The target is the bacterial large ribosomal subunit protein uL24: MHVKKGDSIIVLTGEDRGKTGRVLLTIPKRNRVIVEGINFVIRHTRPTQTSPQGGRIQKEAPIHASNVRVISEG

The starting binder is a nanobody (VHH): EVQLVESGGGLVQPGGSLRLSCTASGMIINIEMMGWYRQAPGNQRELAATILGGGVPVYADSVKGRFTISRDKNTVYLQMNSLKPEDTAVYYCHLDIRVGSYGNKQYWGQGTQVTVSS

Predicted starting complex, target first:
Amino acid sequence: MHVKKGDSIIVLTGEDRGKTGRVLLTIPKRNRVIVEGINFVIRHTRPTQTSPQGGRIQKEAPIHASNVRVISEG
Amino acid sequence: EVQLVESGGGLVQPGGSLRLSCTASGMIINIEMMGWYRQAPGNQRELAATILGGGVPVYADSVKGRFTISRDKNTVYLQMNSLKPEDTAVYYCHLDIRVGSYGNKQYWGQGTQVTVSS
């Protein structure tokens, strides 16, 4: 994998094409990375006694490393 | 093989303008990025501006609003306006092409000095 935690990257494809961000985490086994500010998804949290409806949060989801290029090493 | 021929650069006063150009010679297909990186003394080389395949321009925050990148076939131009001393750097033409399904190849120019000084 050509990308490591702390690198700044540019997204080459998809909805986030042209966006830049810092790599928060790498997932080498799946050739994926999590990049700050890129590929937000909505995650529904489970209902609990104190929050019976659960909740919604936005969080960066993994993207494939082949779809990014390193523009600055961290 | 692909060769990048750069022109432009030089010495200007703060607030001045320069226009860089770079032409790629040879057969160029599957362009992913074509644009400019810059490197000031003691710093890492950083992206200044690039055009992605399909014509989407991307700028570093430090140059946004002052630099304009454009591409005509195999030639990329960087119009640099409102130049500041912190823009002083060697500017390198950069080309990234996709090779096959999963690979890429990068080409770099020799670099051209831009100096912004009173």
């Amino acid at each position: 994998m050509h990308v490591k935690k702390g690198d700044s990257i540019i997204v080459l494809t998809g909805e986030d094409r042209g966006k830049t961000g810092r790599v928060l985490l790498t997932i080498p086994k799946r050739n994926r990375v999590i990049v700050e500010g890129i590929n937000f998804v909505i995650r529904h949290t489970r209902p609990t006694q104190t929050s019976p409806q659960g909740g919604r949060i936005q969080k960066e989801a993994p993207i494939h490393a082949s779809n990014v290029r390193v523009i600055s090493e961290g | 093989e692909v060769q990048l021929v750069e022109s432009g650069g030089g010495l200007v006063q703060p607030g001045g303008s320069l226009r860089l150009s770079c032409t790629a010679s040879g057969m160029i297909i599957n362009i992913e990025m074509m644009g400019w990186y810059r490197q000031a003394p003691g710093n890492q080389r950083e992206l200044a501006a690039t055009i992605l395949g399909g014509g989407v321009p991307v700028y570093a925050d430090s140059v946004k609003g002052r630099f304009t990148i454009s591409r005509d076939k195999n030639t990329v131009y960087l119009q640099m306006n409102s130049l500041k001393p912190e823009d002083t750097a060697v500017y390198y033409c950069h080309l990234d092409i996709r090779v096959g399904s999963y690979g890429n190849k990068q080409y770099w120019g020799q670099g051209t000095q831009v100096t912004v000084s009173s």

The site combines strand residues of the target, including I10, G18, R69 and I71, with loop residues such as L12 and R17. It offers hydrophobic side chains alongside arginines, which have long nonpolar stems and positively charged tips. Residues are numbered sequentially along each chain, not by an antibody scheme. All structures and outcomes here are computed, and better or worse refers to a predicted interface score, never to a measured affinity.

In the starting model, the binder's M33 in CDR1 lies against the target's I10, L12 and R69. In CDR2, L52 meets the target's I10 and R17, G53 makes a backbone hydrogen bond to R17, and V58 covers I10 and G18. From CDR3, D96 forms a salt bridge with the target's R69, which N104 also touches. The framework residue L47 rests on the target's I71. This design is the first running best, and each round edits the running best and is compared with it.

Round 1 tries M33I/V58T, and the pair is predicted to be damaging. The binder's M33 and V58 both touch the target's I10 beforehand, and the variant cannot be placed on the target with confidence. Isoleucine is shorter and stiffer than methionine and may not span I10, L12 and R69, while threonine puts a hydroxyl where valine offers a methyl group. Either could be responsible, and neither is kept.

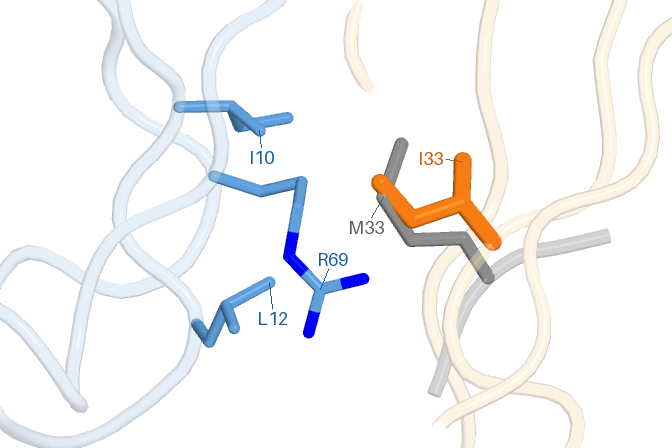
The M33I edit beside the target's I10, L12 and R69, with the old side chain in gray, the new one in orange and target residues in blue. The close-ups each come from a single predicted structure, whose polar contacts are dashed; some don't hold up in repeat predictions, and the text doesn't count them.

Round 2 makes V56L in CDR2, which is superior by the score. Valine has no consistent contact with the target, whereas leucine, one carbon longer, reaches the target's R17. Arginine's stem is a reasonable partner for a hydrophobic side chain, so the extra reach plausibly explains the gain, although the binder's Y102 also picks up a contact with the target's S66. This variant becomes the running best.

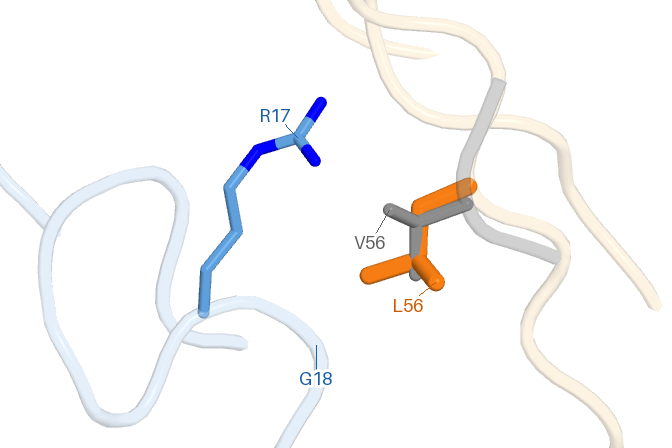
The V56L edit with the target's R17 and G18.

In round 3, L52H is predicted to be very harmful. The binder's leucine bridges the target's I10 and R17, and with histidine there the model finds no reliable binding arrangement. A flat, polar ring is probably a poor substitute for a branched hydrocarbon against this surface. L52 stays.

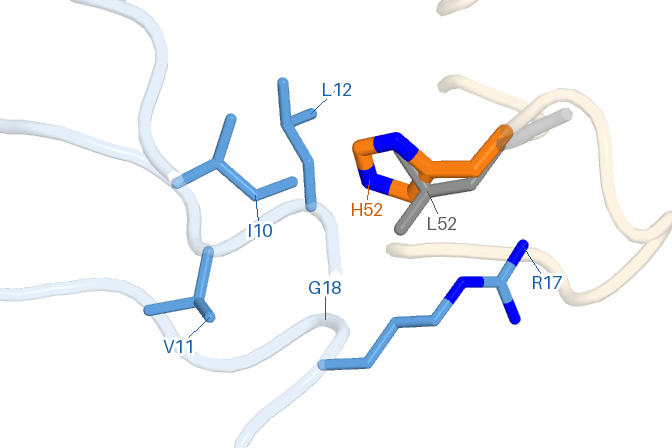
The L52H variant laid onto the earlier design's pose, with the target's I10, V11, L12, R17 and G18.

Round 4 combines G53D/Y102H, and the result is predicted to be advantageous. In the running best, the binder's G53 only grazes the target's R17, and D53 recovers the backbone hydrogen bond seen at the start. An acidic residue may suit the neighborhood of an arginine, but the modelled bond is not a salt bridge. In CDR3, H102 gives up the tyrosine's contact with the target's S66 and has no regular partner in this model, while the binder's E32 comes to rest against the target's L12. Neither edit is tested alone, so the credit belongs to the pair, and both are carried forward.

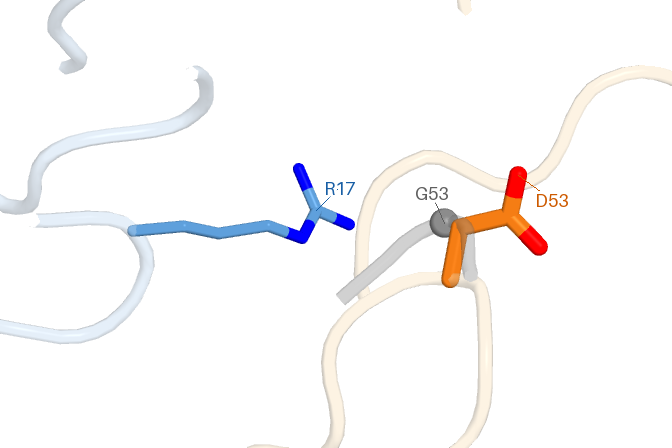
The G53D edit with the target's R17.

Round 5 tests L56F/N104S, which is predicted to be tolerated, scoring about level with the running best. The binder's F56 lies along the target's R17 as leucine does, while S104 keeps only a faint touch on the target's R69. Position 56 seems able to hold a larger hydrophobic group, and the asparagine's contact may be worth little, though opposing effects could also cancel. The running best is unchanged.

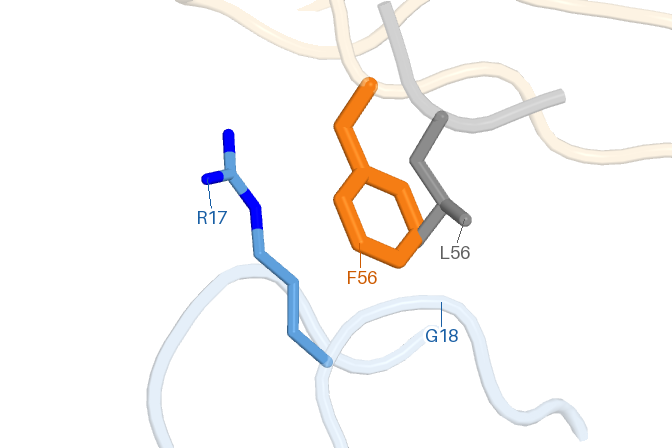
The L56F edit with the target's R17 and G18.

With N104F, in round 6, the binder is predicted to bind much more tightly. Asparagine touches only the target's R69, but phenylalanine reaches both R69 and H2. A broad aromatic face is well suited to lying against arginine and histidine side chains. The framework engages more closely too: the binder's Y37 hydrogen-bonds to the backbone of the target's V70 and contacts I71, and L47 forms a backbone-to-backbone hydrogen bond with I71. The ring may therefore help seat the nanobody along this target strand, beyond adding its own contacts. F104 joins the running best.

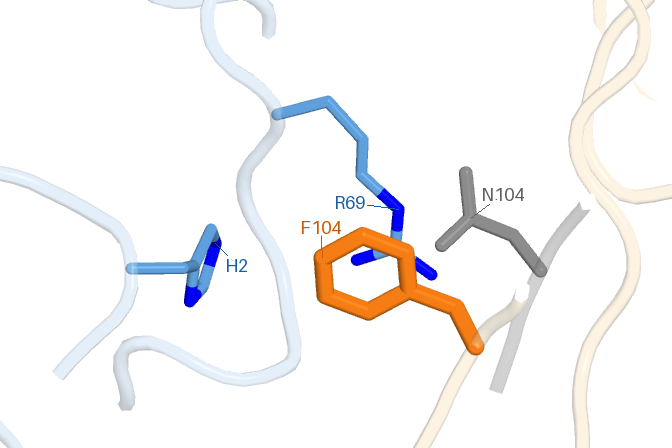
The N104F edit with the target's H2 and R69.

Round 7 introduces L52Y, which is far inferior by the score. Where the binder's leucine fits against the target's I10 and R17, tyrosine leaves the complex without a dependable model. Its long, rigid ring and hydroxyl may be too much for the space, even next to an arginine. The edit is dropped.

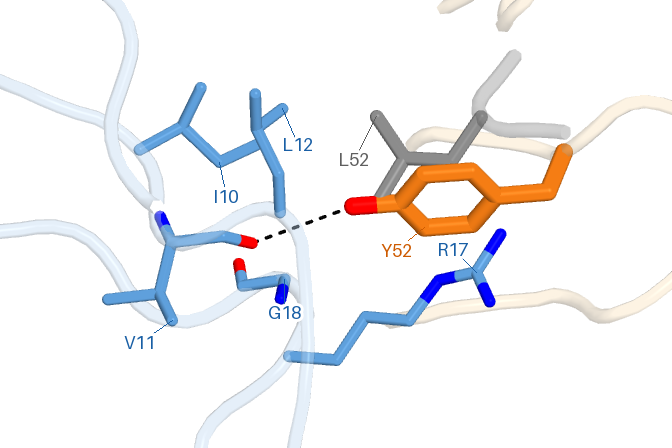
The L52Y edit with the target's I10, V11, L12, R17 and G18.

Round 8 tries L52K, and the variant is predicted to bind much more weakly. Again the leucine's fit against I10 and R17 gives way to an uncertain placement. Lysine is flexible, but it would bring a positive charge near the target's R17. Taken with histidine and tyrosine, it suggests that this position needs a compact, wholly nonpolar side chain. Leucine is retained.

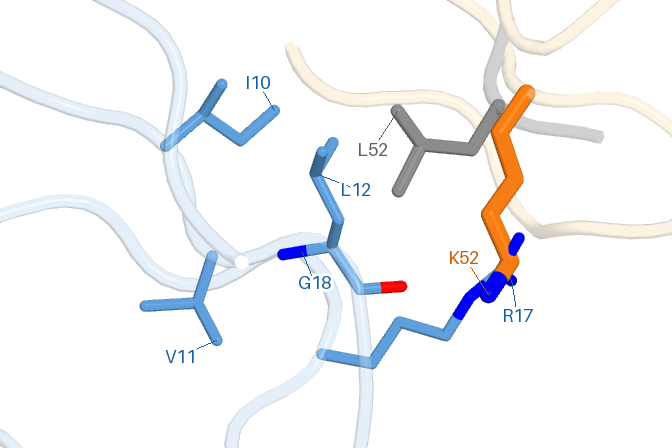
The L52K variant laid onto the earlier design's pose, with the target's I10, V11, L12, R17 and G18.

In round 9, S101A in CDR3 is predicted to be harmless, with essentially no change in the score. Neither serine nor alanine makes a lasting contact with the target, so losing the hydroxyl appears to cost the interface nothing. The running best keeps S101.

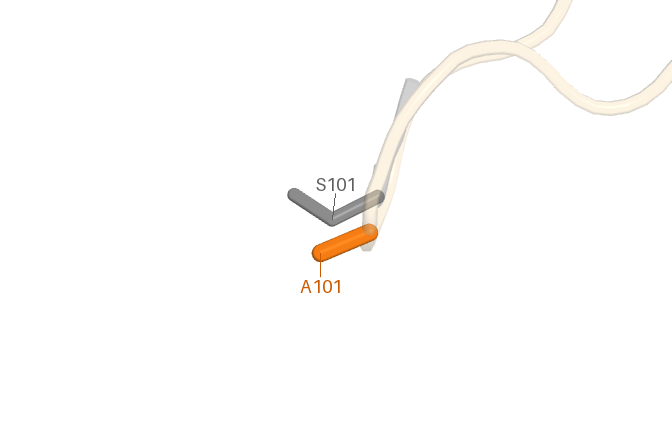
The S101A edit, with no target residue close enough to be drawn.

Round 10 makes E32Y in CDR1, which is inferior by the score. The binder's glutamate touches the target's L12, and so does the tyrosine, so the contacts do not explain the decline. One possibility is that a negative charge is useful near this arginine-bearing surface. E32 is kept.

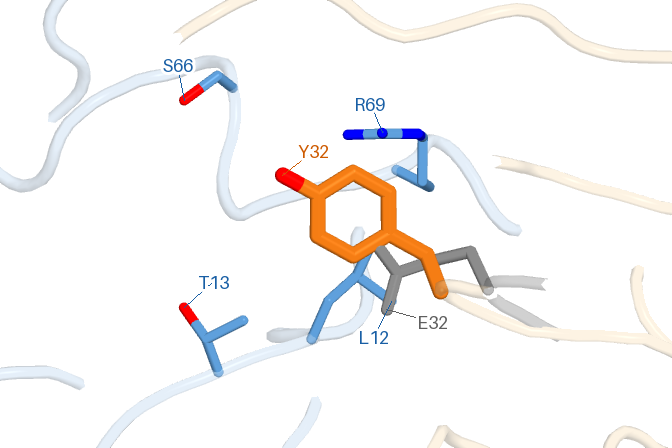
The E32Y edit with the target's L12, T13, S66 and R69.

E32R, in round 11, is predicted to be harmful. The new arginine keeps the contact with the target's L12 and adds a hydrogen bond to the backbone of S66, but it puts a positive charge close to the target's R69. Elsewhere, the binder's M33 loses the target's I10 and V58 loses G18. Repulsion and looser packing may outweigh the new bond. Since neutral tyrosine also scores lower, removal of the acid could matter in both cases. The edit is not adopted.

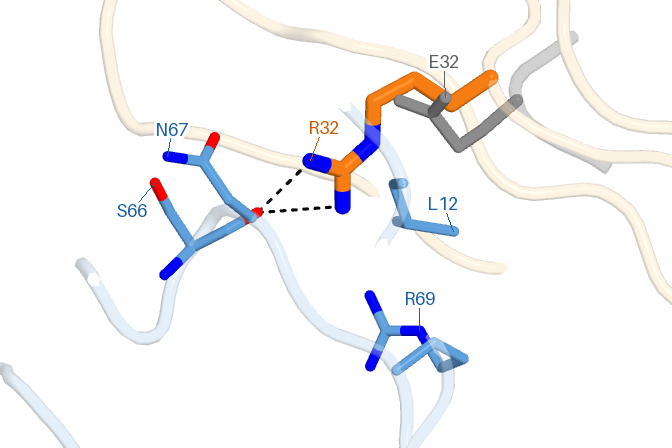
The E32R edit with the target's L12, S66, N67 and R69.

Round 12 pairs L56G/F104S, a combination predicted to be severely damaging. It strips away both the binder leucine that meets the target's R17 and the ring that meets H2 and R69, and no trustworthy complex emerges. Glycine may also make CDR2 more flexible. This round alone cannot divide the loss between the edits, and both are discarded.

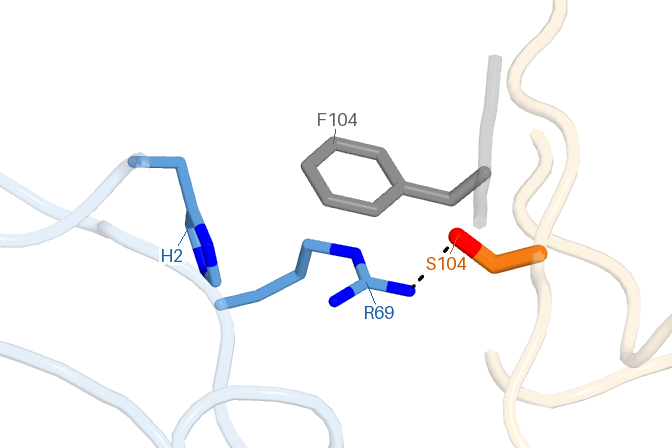
The F104S edit with the target's H2 and R69.

Round 13 takes F104S by itself, and the variant is predicted to bind more weakly. Serine misses the target's H2 and hardly reaches R69. The binder's Y37 loses its hydrogen bond to the target's V70, and L47 loses both its backbone bond and its packing with I71. This reverses much of round 6, supporting a link between the ring and the framework contacts. The drop is smaller than in round 12, which implies that L56G adds damage of its own there. F104 remains.

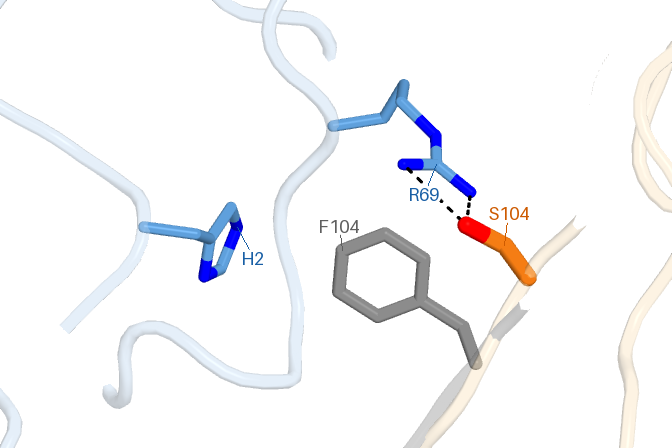
The F104S edit, made alone, with the target's H2 and R69.

In round 14, M33N is far inferior by the score. In the running best, the binder's methionine spans the target's I10 and R69, and with asparagine the binder's position becomes uncertain. A short, polar amide probably cannot replace that long, adaptable hydrophobic chain. A need for reach would also fit round 1, although M33I is not isolated there. Methionine stays.

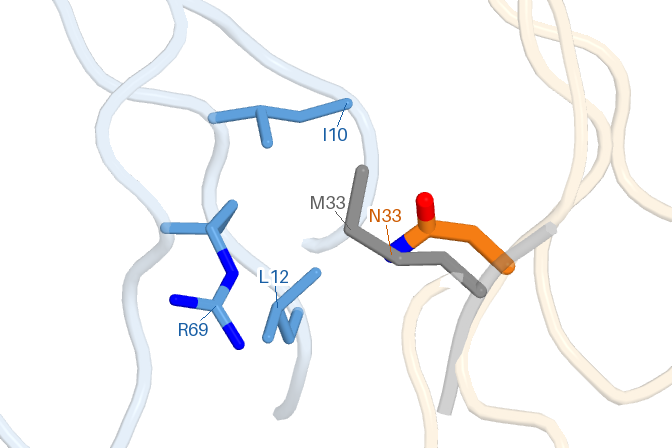
The M33N edit with the target's I10, L12 and R69.

Round 15 tries D96E in CDR3, which is predicted to be highly damaging. The binder's aspartate lies against the target's R69 and forms a salt bridge with it, yet the glutamate variant yields no convincing docked structure. The charge is the same, so the likely cause is geometry: an extra methylene may crowd the site or misplace the carboxylate. D96 is retained.

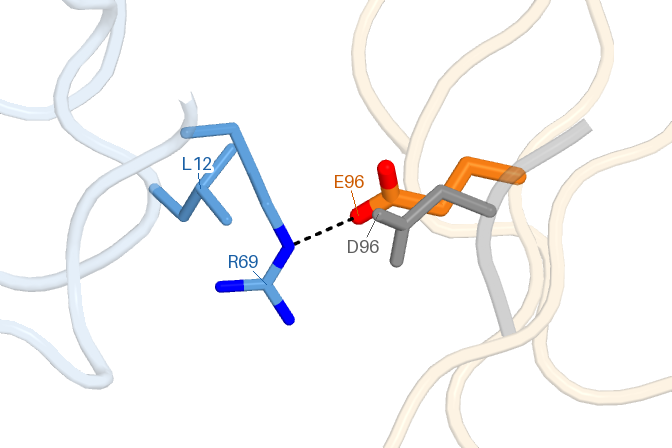
The D96E edit with the target's L12 and R69.

With D96F, in round 16, the binder is predicted to bind far more weakly. Phenylalanine cannot form the salt bridge to the target's R69, and the model again fails to settle on a placement. Although a ring suits R69 from binder position 104, position 96 appears to need an acid, and a short one. The running best stands.

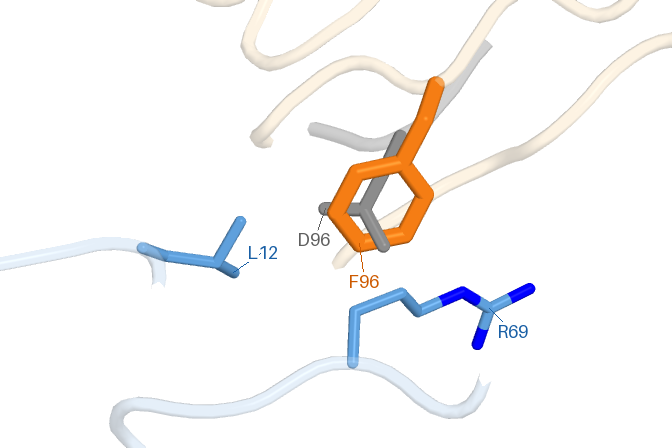
The D96F edit with the target's L12 and R69.

Round 17 makes F104Q, which is predicted to be very harmful. Glutamine keeps contact with the target's R69 but not H2. As with serine, the binder's Y37 loses its bond to the target's V70, and L47 loses its hold on I71. In the altered pose, Y37 bonds to the backbone of I71 instead, and the binder's E32 meets R69 in a salt bridge. These gains evidently do not replace what the ring supports, though the contacts leave unclear why the drop is larger than with serine. Phenylalanine is kept.

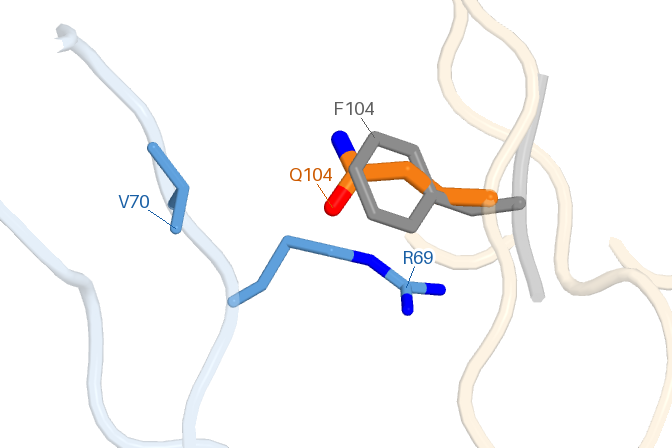
The F104Q edit with the target's R69 and V70, the old binder laid onto the new pose.

Round 18 tests Q106Y in CDR3, and it is far inferior by the score. The binder's glutamine only brushes the target's R69, whereas tyrosine makes a fuller contact, and the binder's M33 loses the target's I10. Another ring beside R69 may crowd it and disturb neighboring packing, but these modest changes do not fully account for so large a loss. Q106 stays.

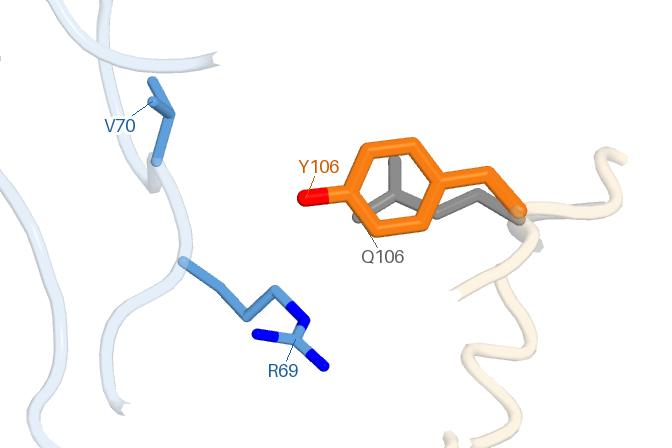
The Q106Y edit with the target's R69 and V70.

The best design overall is the one from round 6, carrying G53D/V56L/Y102H/N104F: EVQLVESGGGLVQPGGSLRLSCTASGMIINIEMMGWYRQAPGNQRELAATILDGGLPVYADSVKGRFTISRDKNTVYLQMNSLKPEDTAVYYCHLDIRVGSHGFKQYWGQGTQVTVSS

It is far superior to the start by the score, and its predicted interface is moderately confident. In its model, the binder's H102 also rests against the target's H64.

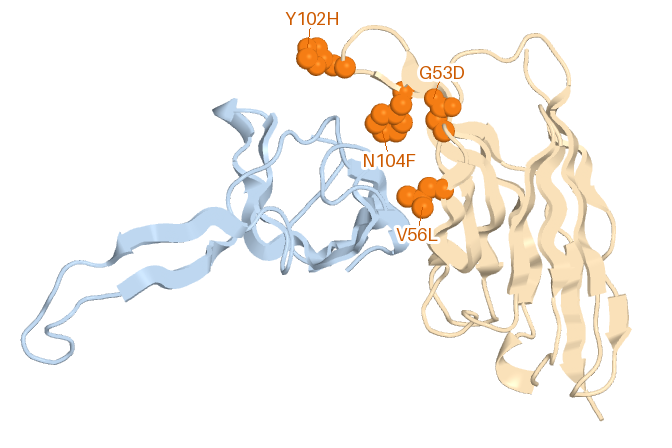
The whole final complex, with the target in pale blue, the binder in pale orange and the side chains that differ from the start as orange spheres.

The predictions favor a binder that covers the target's I10 with nonpolar side chains and gives each arginine suitable partners. Around I10 and R17, that means a long hydrophobic methionine at binder position 33, leucine at 52, and a hydrophobic residue long enough to reach R17 at 56. V58 and the backbone bond from D53 complete this patch, though their separate contributions are untested. At the target's R69, the predictions favor a short acid at 96 and an aromatic ring at 104 that also reaches H2, with the framework's Y37 and L47 seated against the target's V70 and I71. Glutamate is the preferred residue of those tried at 32, while 101 accepts serine or alanine.

They disfavor polar, charged or bulky aromatic replacements at 52, a short polar residue at 33, a longer or uncharged residue at 96, serine or glutamine in place of the ring at 104, tyrosine at 32 or 106, and a positive charge brought close to R69. An added contact is no guarantee of a better prediction, particularly when the packing at I10 or the backbone bonds to V70 and I71 are lost along with it.